The target is an ester cyclase from Chitinophagaceae: MDTILEKNKAIVKRFNYEVIQGKNAQAFDEIVHAQFVNHSVPAGAGNAGKDGVLQFLQLMWQVFPDLNVTINMQIAEDDLVMTYKTFQGTHKGTYMGIEPTNKSVSFSTIDIIRLNDDQAIEHWSIRDNSALWQQLTQNK

The starting design is a 63-residue minibinder: DREYLYDLLADFIEERGLSDDEAERMLERLEELLERYGDVLYYFEDILEEVFERMVEQVREEN

Predicted starting complex, target first:
């Protein structure tokens, strides 16, 4: 009972530290289910699956090569894990038309992951891309 | 699939009253974004209007 919840939290922590922060492609492949669906991509939009998440991470790694993750809180119940986390990084790559500014940025997300057979299979997120955009374009 | 993004740009062009020349240049910029980001561009939907505003500024500076 509690062991399953702690195991699920650990899998999501591994994703954040080894995959998002550590850029570990093998860990990504092990943790993310082949049938993964990102519900935070607009309905009818392409690439809401496993490949889309990887492509998004690869973009973010080019933009913020030093991307760092701090987990602020995790809550687990049933097969779900909610993670409140803060990203930090230095703007070193082009981000949606904004050339590198070398600014240090900080932005937070809330992510909900459903696990199935020890793999992430569904994802919901609140991401504040507007806060990041404003940090990169502030005073311009 | 990508029709959604083109519809967003068309709405933006109409709402801002862009000229035909400006609209053509904006379309070229959207296609550059699509070539660079592909379908990952949808992950940035919440800032696309701000991106379009910046693109308009750049298009107008080229004139």
């Amino acid at each position: 009972m509690d062991t399953i919840l702690e195991k699920n939290k650990a899998i999501v922590k591994r994703f954040n530290y080894e995959v998002i922060q550590g850029k570990n492609a093998q860990a990504f492949d092990e943790i993310v289910h082949a049938q993964f669906v990102n519900h935070s991509v607009p309905a009818g939009a392409g690439n809401a699956g496993k490949d889309g998440v990887l492509q998004f991470l690869q973009l973010m790694w080019q933009v913020f090569p030093d991307l760092n993750v701090t987990i602020n809180m995790q809550i687990a119940e049933d097969d779900l894990v909610m993670t409140y986390k803060t990203f930090q990084g230095t703007h070193k790559g082009t981000y949606m038309g904004i050339e590198p500014t070398n600014k240090s940025v900080s932005f937070s997300t809330i992510d909900i992951i459903r696990l199935n057979d020890d793999q992430a299979i569904e994802h919901w997120s609140i991401r504040d891309n507007s806060a990041l955009w404003q940090q990169l374009t502030q005073n311009k | 699939d990508r029709e959604y993004l083109y519809d967003l740009l068309a709405d933006f062009i109409e709402e801002r009253g862009l000229s035909d020349d400006e609209a053509e240049r904006m379309l070229e910029r959207l296609e550059e974004l699509l070539e660079r980001y592909g379908d990952v561009l949808y992950y940035f939907e919440d800032i696309l209007e701000e991106v379009f505003e910046r693109m308009v500024e750049q298009v107008r500076e080229e004139n």

The site combines hydrophobic side chains on target helices (Phe56, Leu59 and Trp133) with two loop regions, one spanning Asn38 to Asn47 and the other Thr94 to Ile98. The binder meets it with its second, third and fourth helices and the loop between the last two. All structures and binding effects described here are computed, not measured.

The first mutant, E45L/L48A, is predicted to impair binding severely. The binder's loop residue Glu45 lies against target Pro42, while Leu48, on helix 4, only grazes target Met96. The mutant has no reliable placement on the target, and these modest contacts do not explain so large an effect.

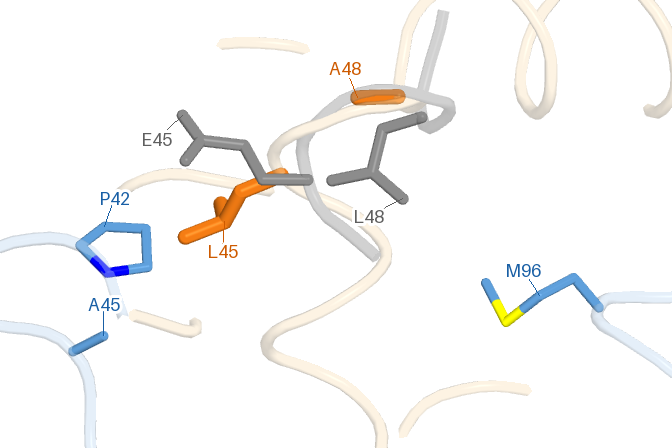
E45L/L48A is overlaid on the earlier pose, with old side chains in gray, new ones in orange, and target Pro42, Ala45 and Met96 in blue. In every panel, a dashed line is a polar contact in that particular model; some don't hold up in repeat predictions, and the text doesn't count them.

D1N/L41S also comes out far behind the starting design in the prediction. Binder Asp1 just brushes target Gly44 and Ala45, whereas Leu41, on helix 3, rests on target Met96. A small, polar serine would cover that methionine poorly, a plausible cause, though the two mutations are not separated.

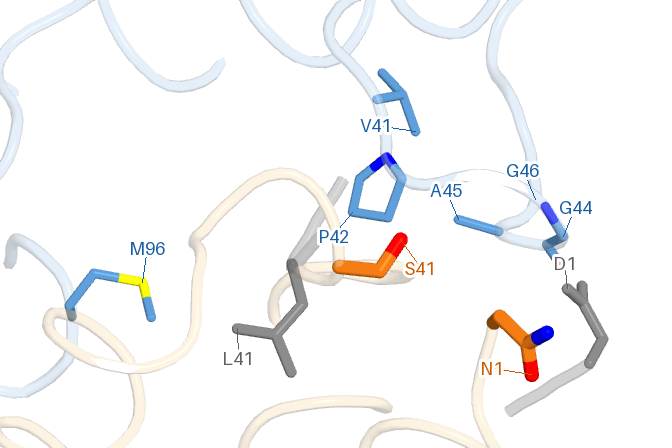
D1N/L41S is overlaid on the earlier pose near target Gly44, Ala45 and Met96.

For Y43F/I47L, the predicted effect is strongly negative. Binder Tyr43, on helix 3, touches target Val41, Gly52 and Phe56, and Ile47, in the following loop, fits among target Tyr95, Asn129, Ser130 and Trp133. Removing a hydroxyl and moving a branch point look conservative, yet together they leave no convincing bound structure.

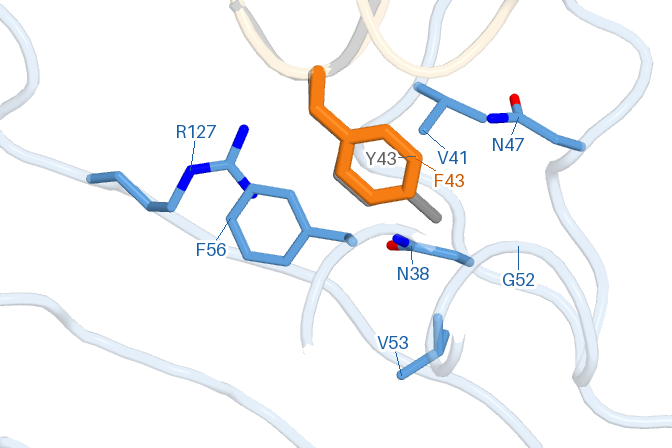
Y43F is shown with target Val41, Gly52 and Phe56.

With R36A/Y37F/F44E/I47P, the modelled interaction gets much weaker. On binder helix 2, Arg36 touches target Thr94 and Tyr37 hydrogen-bonds to the backbone of target Met96. Phe44, on helix 3, sits among target Phe56, Leu59, Tyr95 and Met96. Losing the tyrosine hydroxyl, putting a charge in a hydrophobic patch and constraining the loop with proline could each contribute.

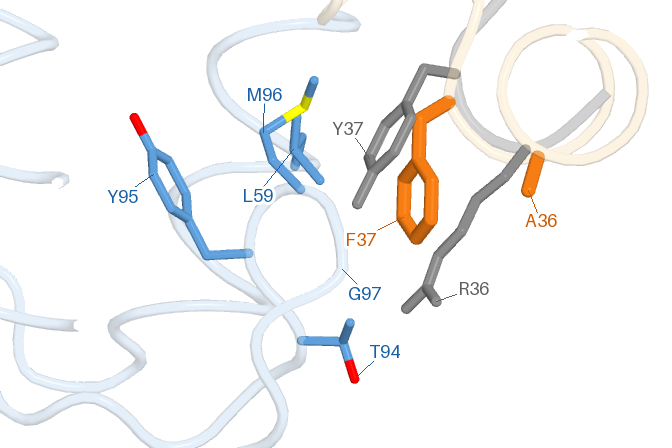
R36A/Y37F is overlaid on the earlier pose beside target Leu59, Thr94 and Met96.

F44W/D46W is predicted to weaken binding sharply. Tryptophan may be too bulky for the space binder Phe44 occupies, and replacing the loop residue Asp46 removes a side chain that hydrogen-bonds to target Asn129. The starting design remains the best design so far.

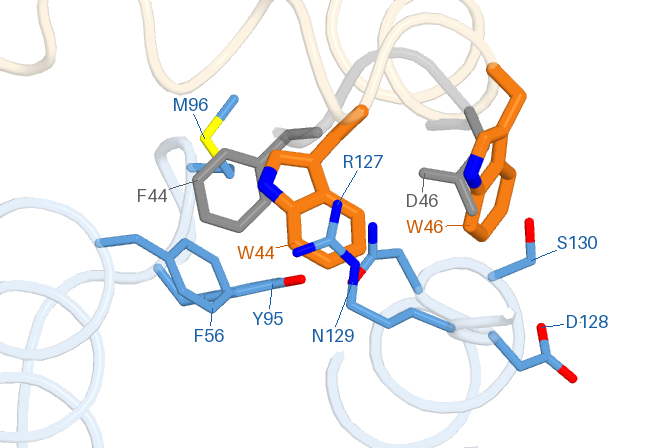
F44W/D46W is overlaid on the earlier pose near target Phe56, Met96 and Asn129.

F44Y/E50D is predicted to improve binding, and both mutations are carried forward. Binder Tyr44 keeps a ring against target Phe56, Tyr95 and Met96 but no longer touches Leu59. On helix 4, the shorter Asp50 still reaches target Trp133. Elsewhere, binder Tyr42 gains contact with target Pro42, Arg36 leaves target Thr94, and Asp46 comes near the like-charged target Asp128. These mixed changes offer no clear reason for the gain.

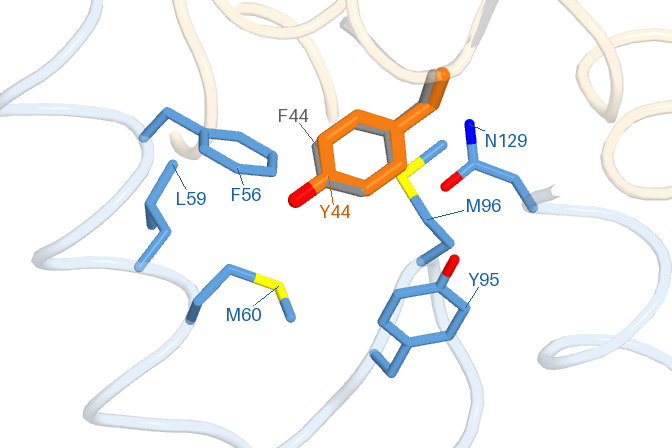
F44Y is shown with target Phe56, Leu59, Tyr95 and Met96.

Against this new design, Y37W/L41F/L48A/V51L falls far behind in the prediction. All four original binder residues touch target Met96, Leu48 only lightly. Enlarging three of them may crowd the methionine, and tryptophan lacks the hydroxyl with which Tyr37 can bond to the target backbone.

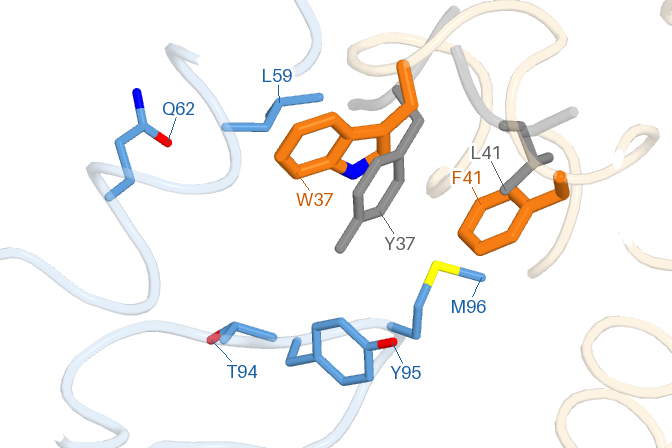
Y37W/L41F is overlaid on the earlier pose near target Leu59, Tyr95 and Met96.

V40Y makes the modelled interaction stronger and joins the best design so far. Val40, on binder helix 3, touches target Phe56 and Leu59. Tyrosine keeps the Phe56 contact, extends to target Val41, Asn47 and Gly52, and hydrogen-bonds to target Asn38. Some neighboring contacts shift too, but a lone mutation can take the credit. The ring probably fills space that valine cannot reach, with a polar tip suited to the loop.

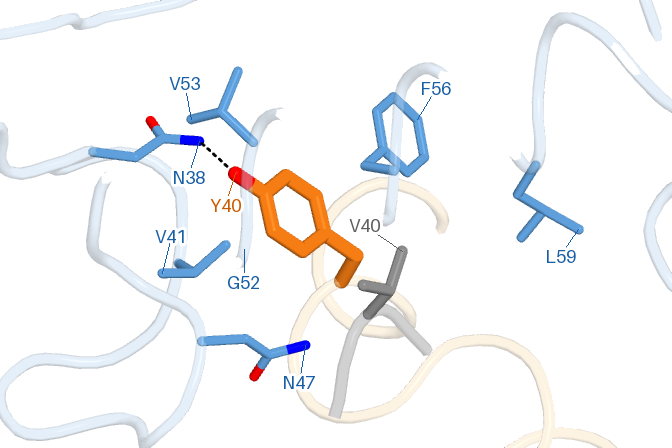
V40Y is shown with target Asn38, Val41, Asn47, Gly52 and Phe56.

V51E/R54T has a large negative predicted effect. On binder helix 4, Val51 lies against target Met96 and Trp133, while Arg54 runs along target Ile98 and Trp133 and hydrogen-bonds to the Gly97 backbone. Glutamate would bring charge into a nonpolar spot, and threonine is probably too short to replace arginine's packing.

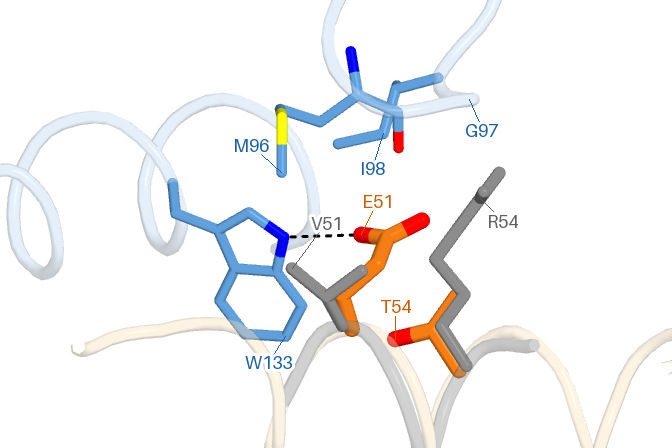
V51E/R54T is shown with target Met96, Gly97, Ile98 and Trp133.

R54H leaves predicted binding about the same and is not kept. Histidine loses the hydrogen bond to target Gly97 but still lies against Ile98 and Trp133. That bond therefore appears dispensable, at least when a ring preserves the packing.

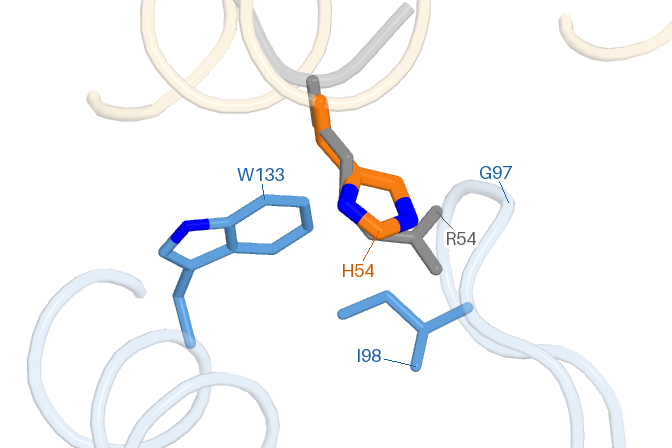
R54H is shown with target Gly97, Ile98 and Trp133.

R36T/Q58K comes out roughly level in the prediction, so the best design so far stands. By now, binder Arg36 touches target Leu59 and hydrogen-bonds to the Thr94 backbone, and threonine retains only the Leu59 contact. On helix 4, Lys58 gives up glutamine's glancing contact with target Gly97. These peripheral interactions seem to count for little.

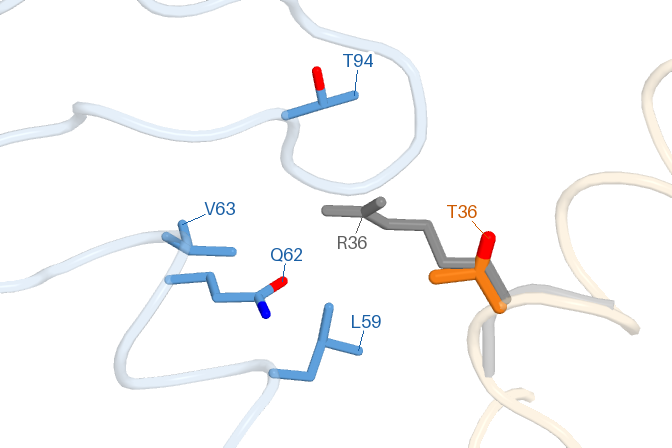
R36T is shown with target Leu59, Gln62, Val63 and Thr94.

L33Y/Y37K is predicted to impair binding greatly. Both helix 2 residues of the binder rest on target Met96, and Tyr37 also covers target Leu59. Lysine trades that ring for a flexible, charged chain, while tyrosine may be too large at position 33. The mutant's placement is too uncertain to tell which matters more.

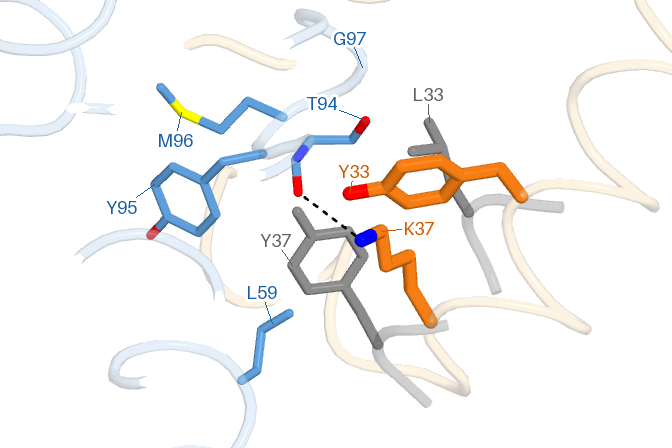
L33Y/Y37K is shown with target Leu59, Tyr95 and Met96.

The modelled interaction becomes far weaker with Y40S/Y44D. Serine is unlikely to span the distance from binder position 40 to target Asn38, and aspartate would set a charge against target Phe56, Tyr95 and Met96. Removing both rings probably strips much of the packing around target Phe56.

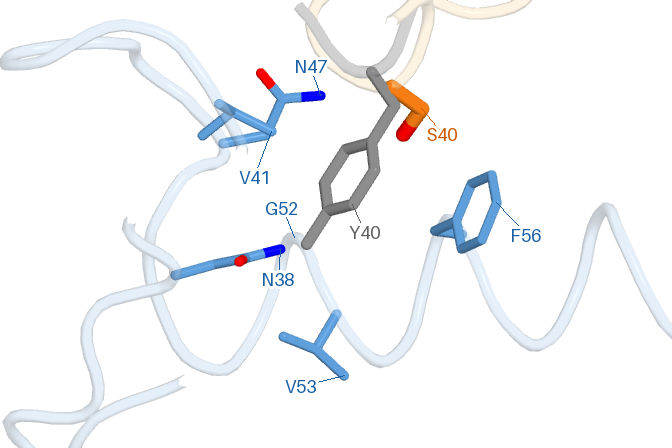
Y40S is overlaid on the earlier pose near target Asn38, Val41 and Phe56.

For L5F/I13V/D39G/Y43Q, the predicted effect is positive, and all four mutations are kept. Binder positions 5 and 13, on helix 1, have no consistent target contact before or after. On helix 3, Gly39 loses aspartate's packing and its hydrogen bond to target Gly46, but keeps a backbone bond to target Asn47. Gln43 gives up tyrosine's contacts with target Asn38, Ser40, Val41 and Phe56, while still touching Arg127 and bonding through its own backbone to Asn129.

Meanwhile, binder Tyr40 gains packing against target Asn38, and Tyr42 against target Ala45. The smaller residues may let their neighbors settle, or helix 1 may support the fold differently, but no single mutation can be credited.

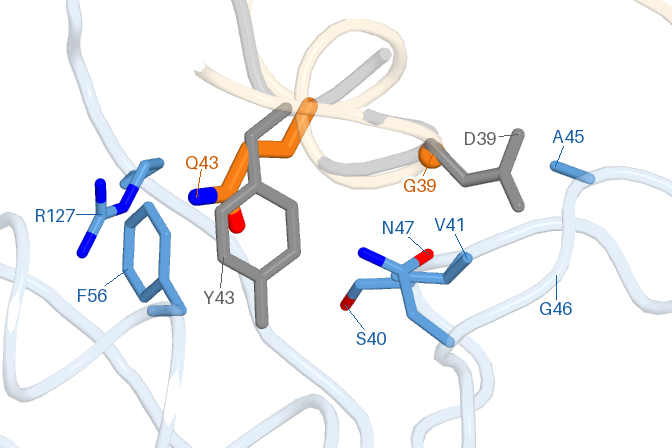
D39G/Y43Q is shown with target Val41, Gly46, Asn47, Phe56 and Arg127.

D1N/Y42E/V51I/Q58F comes out far behind the best design so far in the prediction. Binder Asp1 now hydrogen-bonds to the backbone of target Ala45, and Tyr42 covers target Pro42 and Ala45, a surface that glutamate probably suits poorly. Extra bulk at binder positions 51 and 58, near target Met96 and Gly97, could add to the cost.

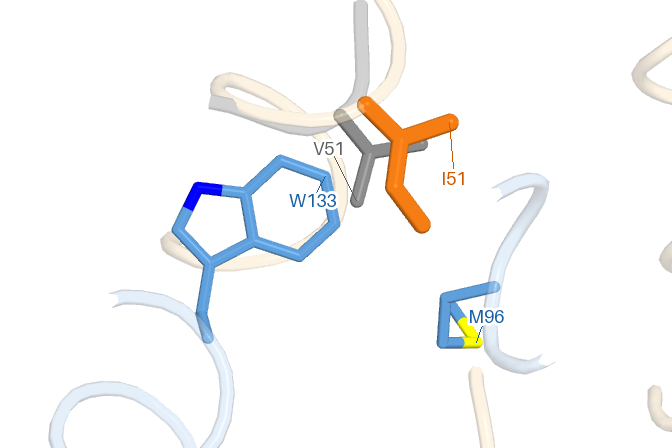
V51I is overlaid on the earlier pose beside target Met96 and Trp133.

The predicted effect of M26L/R54H is roughly neutral, and neither mutation is retained. Binder position 26, on helix 2, makes no lasting target contact with either side chain. His54 loses target Gly97 and Ile98 but stays against Trp133, which suggests that the tryptophan contact may be enough here.

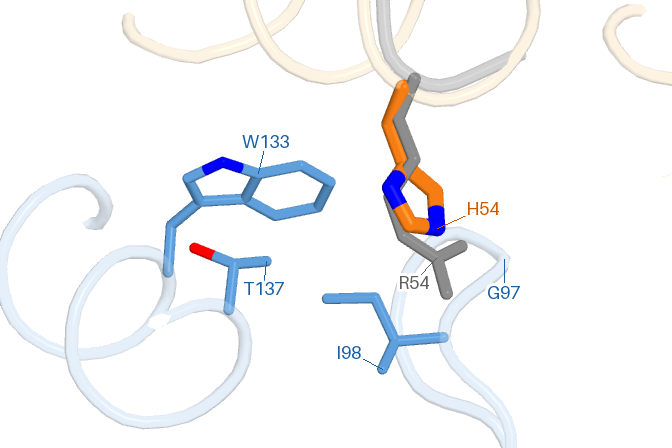
R54H is shown with target Gly97, Ile98, Trp133 and Thr137.

Y40W/Y44V is predicted to reduce binding steeply. Binder Trp40 touches only target Phe56, losing the hydrogen bond to Asn38 and the packing along that loop. Binder Val44 keeps target Met96 and Asn129 but no longer reaches Phe56 or Tyr95, and binder Asp46 loses its bond to the backbone of target Asn129. One replacement may be too large for its space and the other too small.

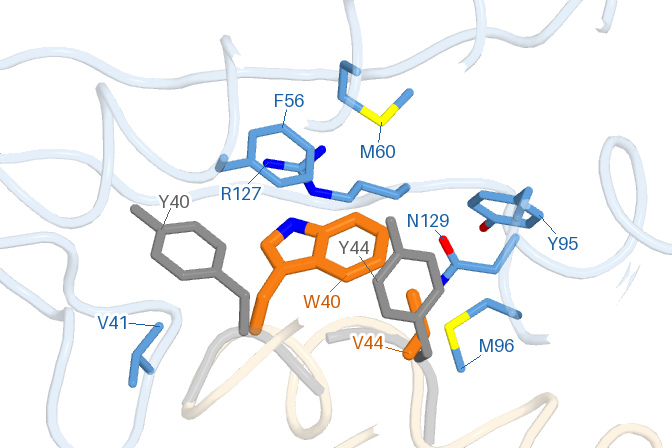
Y40W/Y44V is shown with target Val41, Phe56, Tyr95, Met96 and Asn129.

The best design overall carries L5F/I13V/D39G/V40Y/Y43Q/F44Y/E50D. Its interface is modelled with confidence, and it comes out far ahead of the start in the prediction. Its sequence is: DREYFYDLLADFVEERGLSDDEAERMLERLEELLERYGGYLYQYEDILEDVFERMVEQVREEN

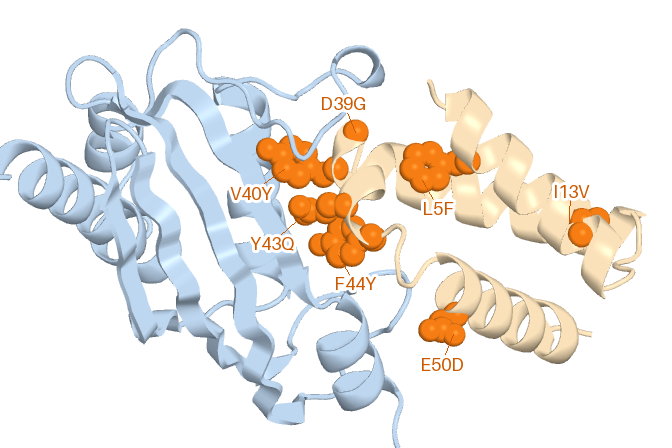
The final complex is shown with the target in pale blue, the binder in pale orange, and side chains that differ from the start as orange spheres.

Against this target, the predictions favor aromatic side chains at binder positions 40 and 44, both meeting target Phe56. Tyrosine at 40 has the clearest support, since it helps on its own and combines packing with a hydrogen bond to target Asn38. Position 44 accommodates phenylalanine or tyrosine. The favored designs also surround target Met96 with binder Leu33, Tyr37, Leu41 and Val51, lay binder Tyr42 over target Pro42, and keep binder Asp46 and Ile47 at target Asn129, with the isoleucine also reaching Trp133.

There is more freedom at binder positions 36 and 54, whose hydrogen bonds can go with little predicted change. Positions 39 and 43 accept glycine and glutamine, at least in the combination tried, with their backbone hydrogen bonds intact. The predictions disfavor mutants that put charged or small polar residues against the hydrophobic patches, add bulk around target Met96, or place tryptophan at binder position 40 or 44. Those losses all come from combined mutations, so they warn against kinds of change more firmly than against any one substitution.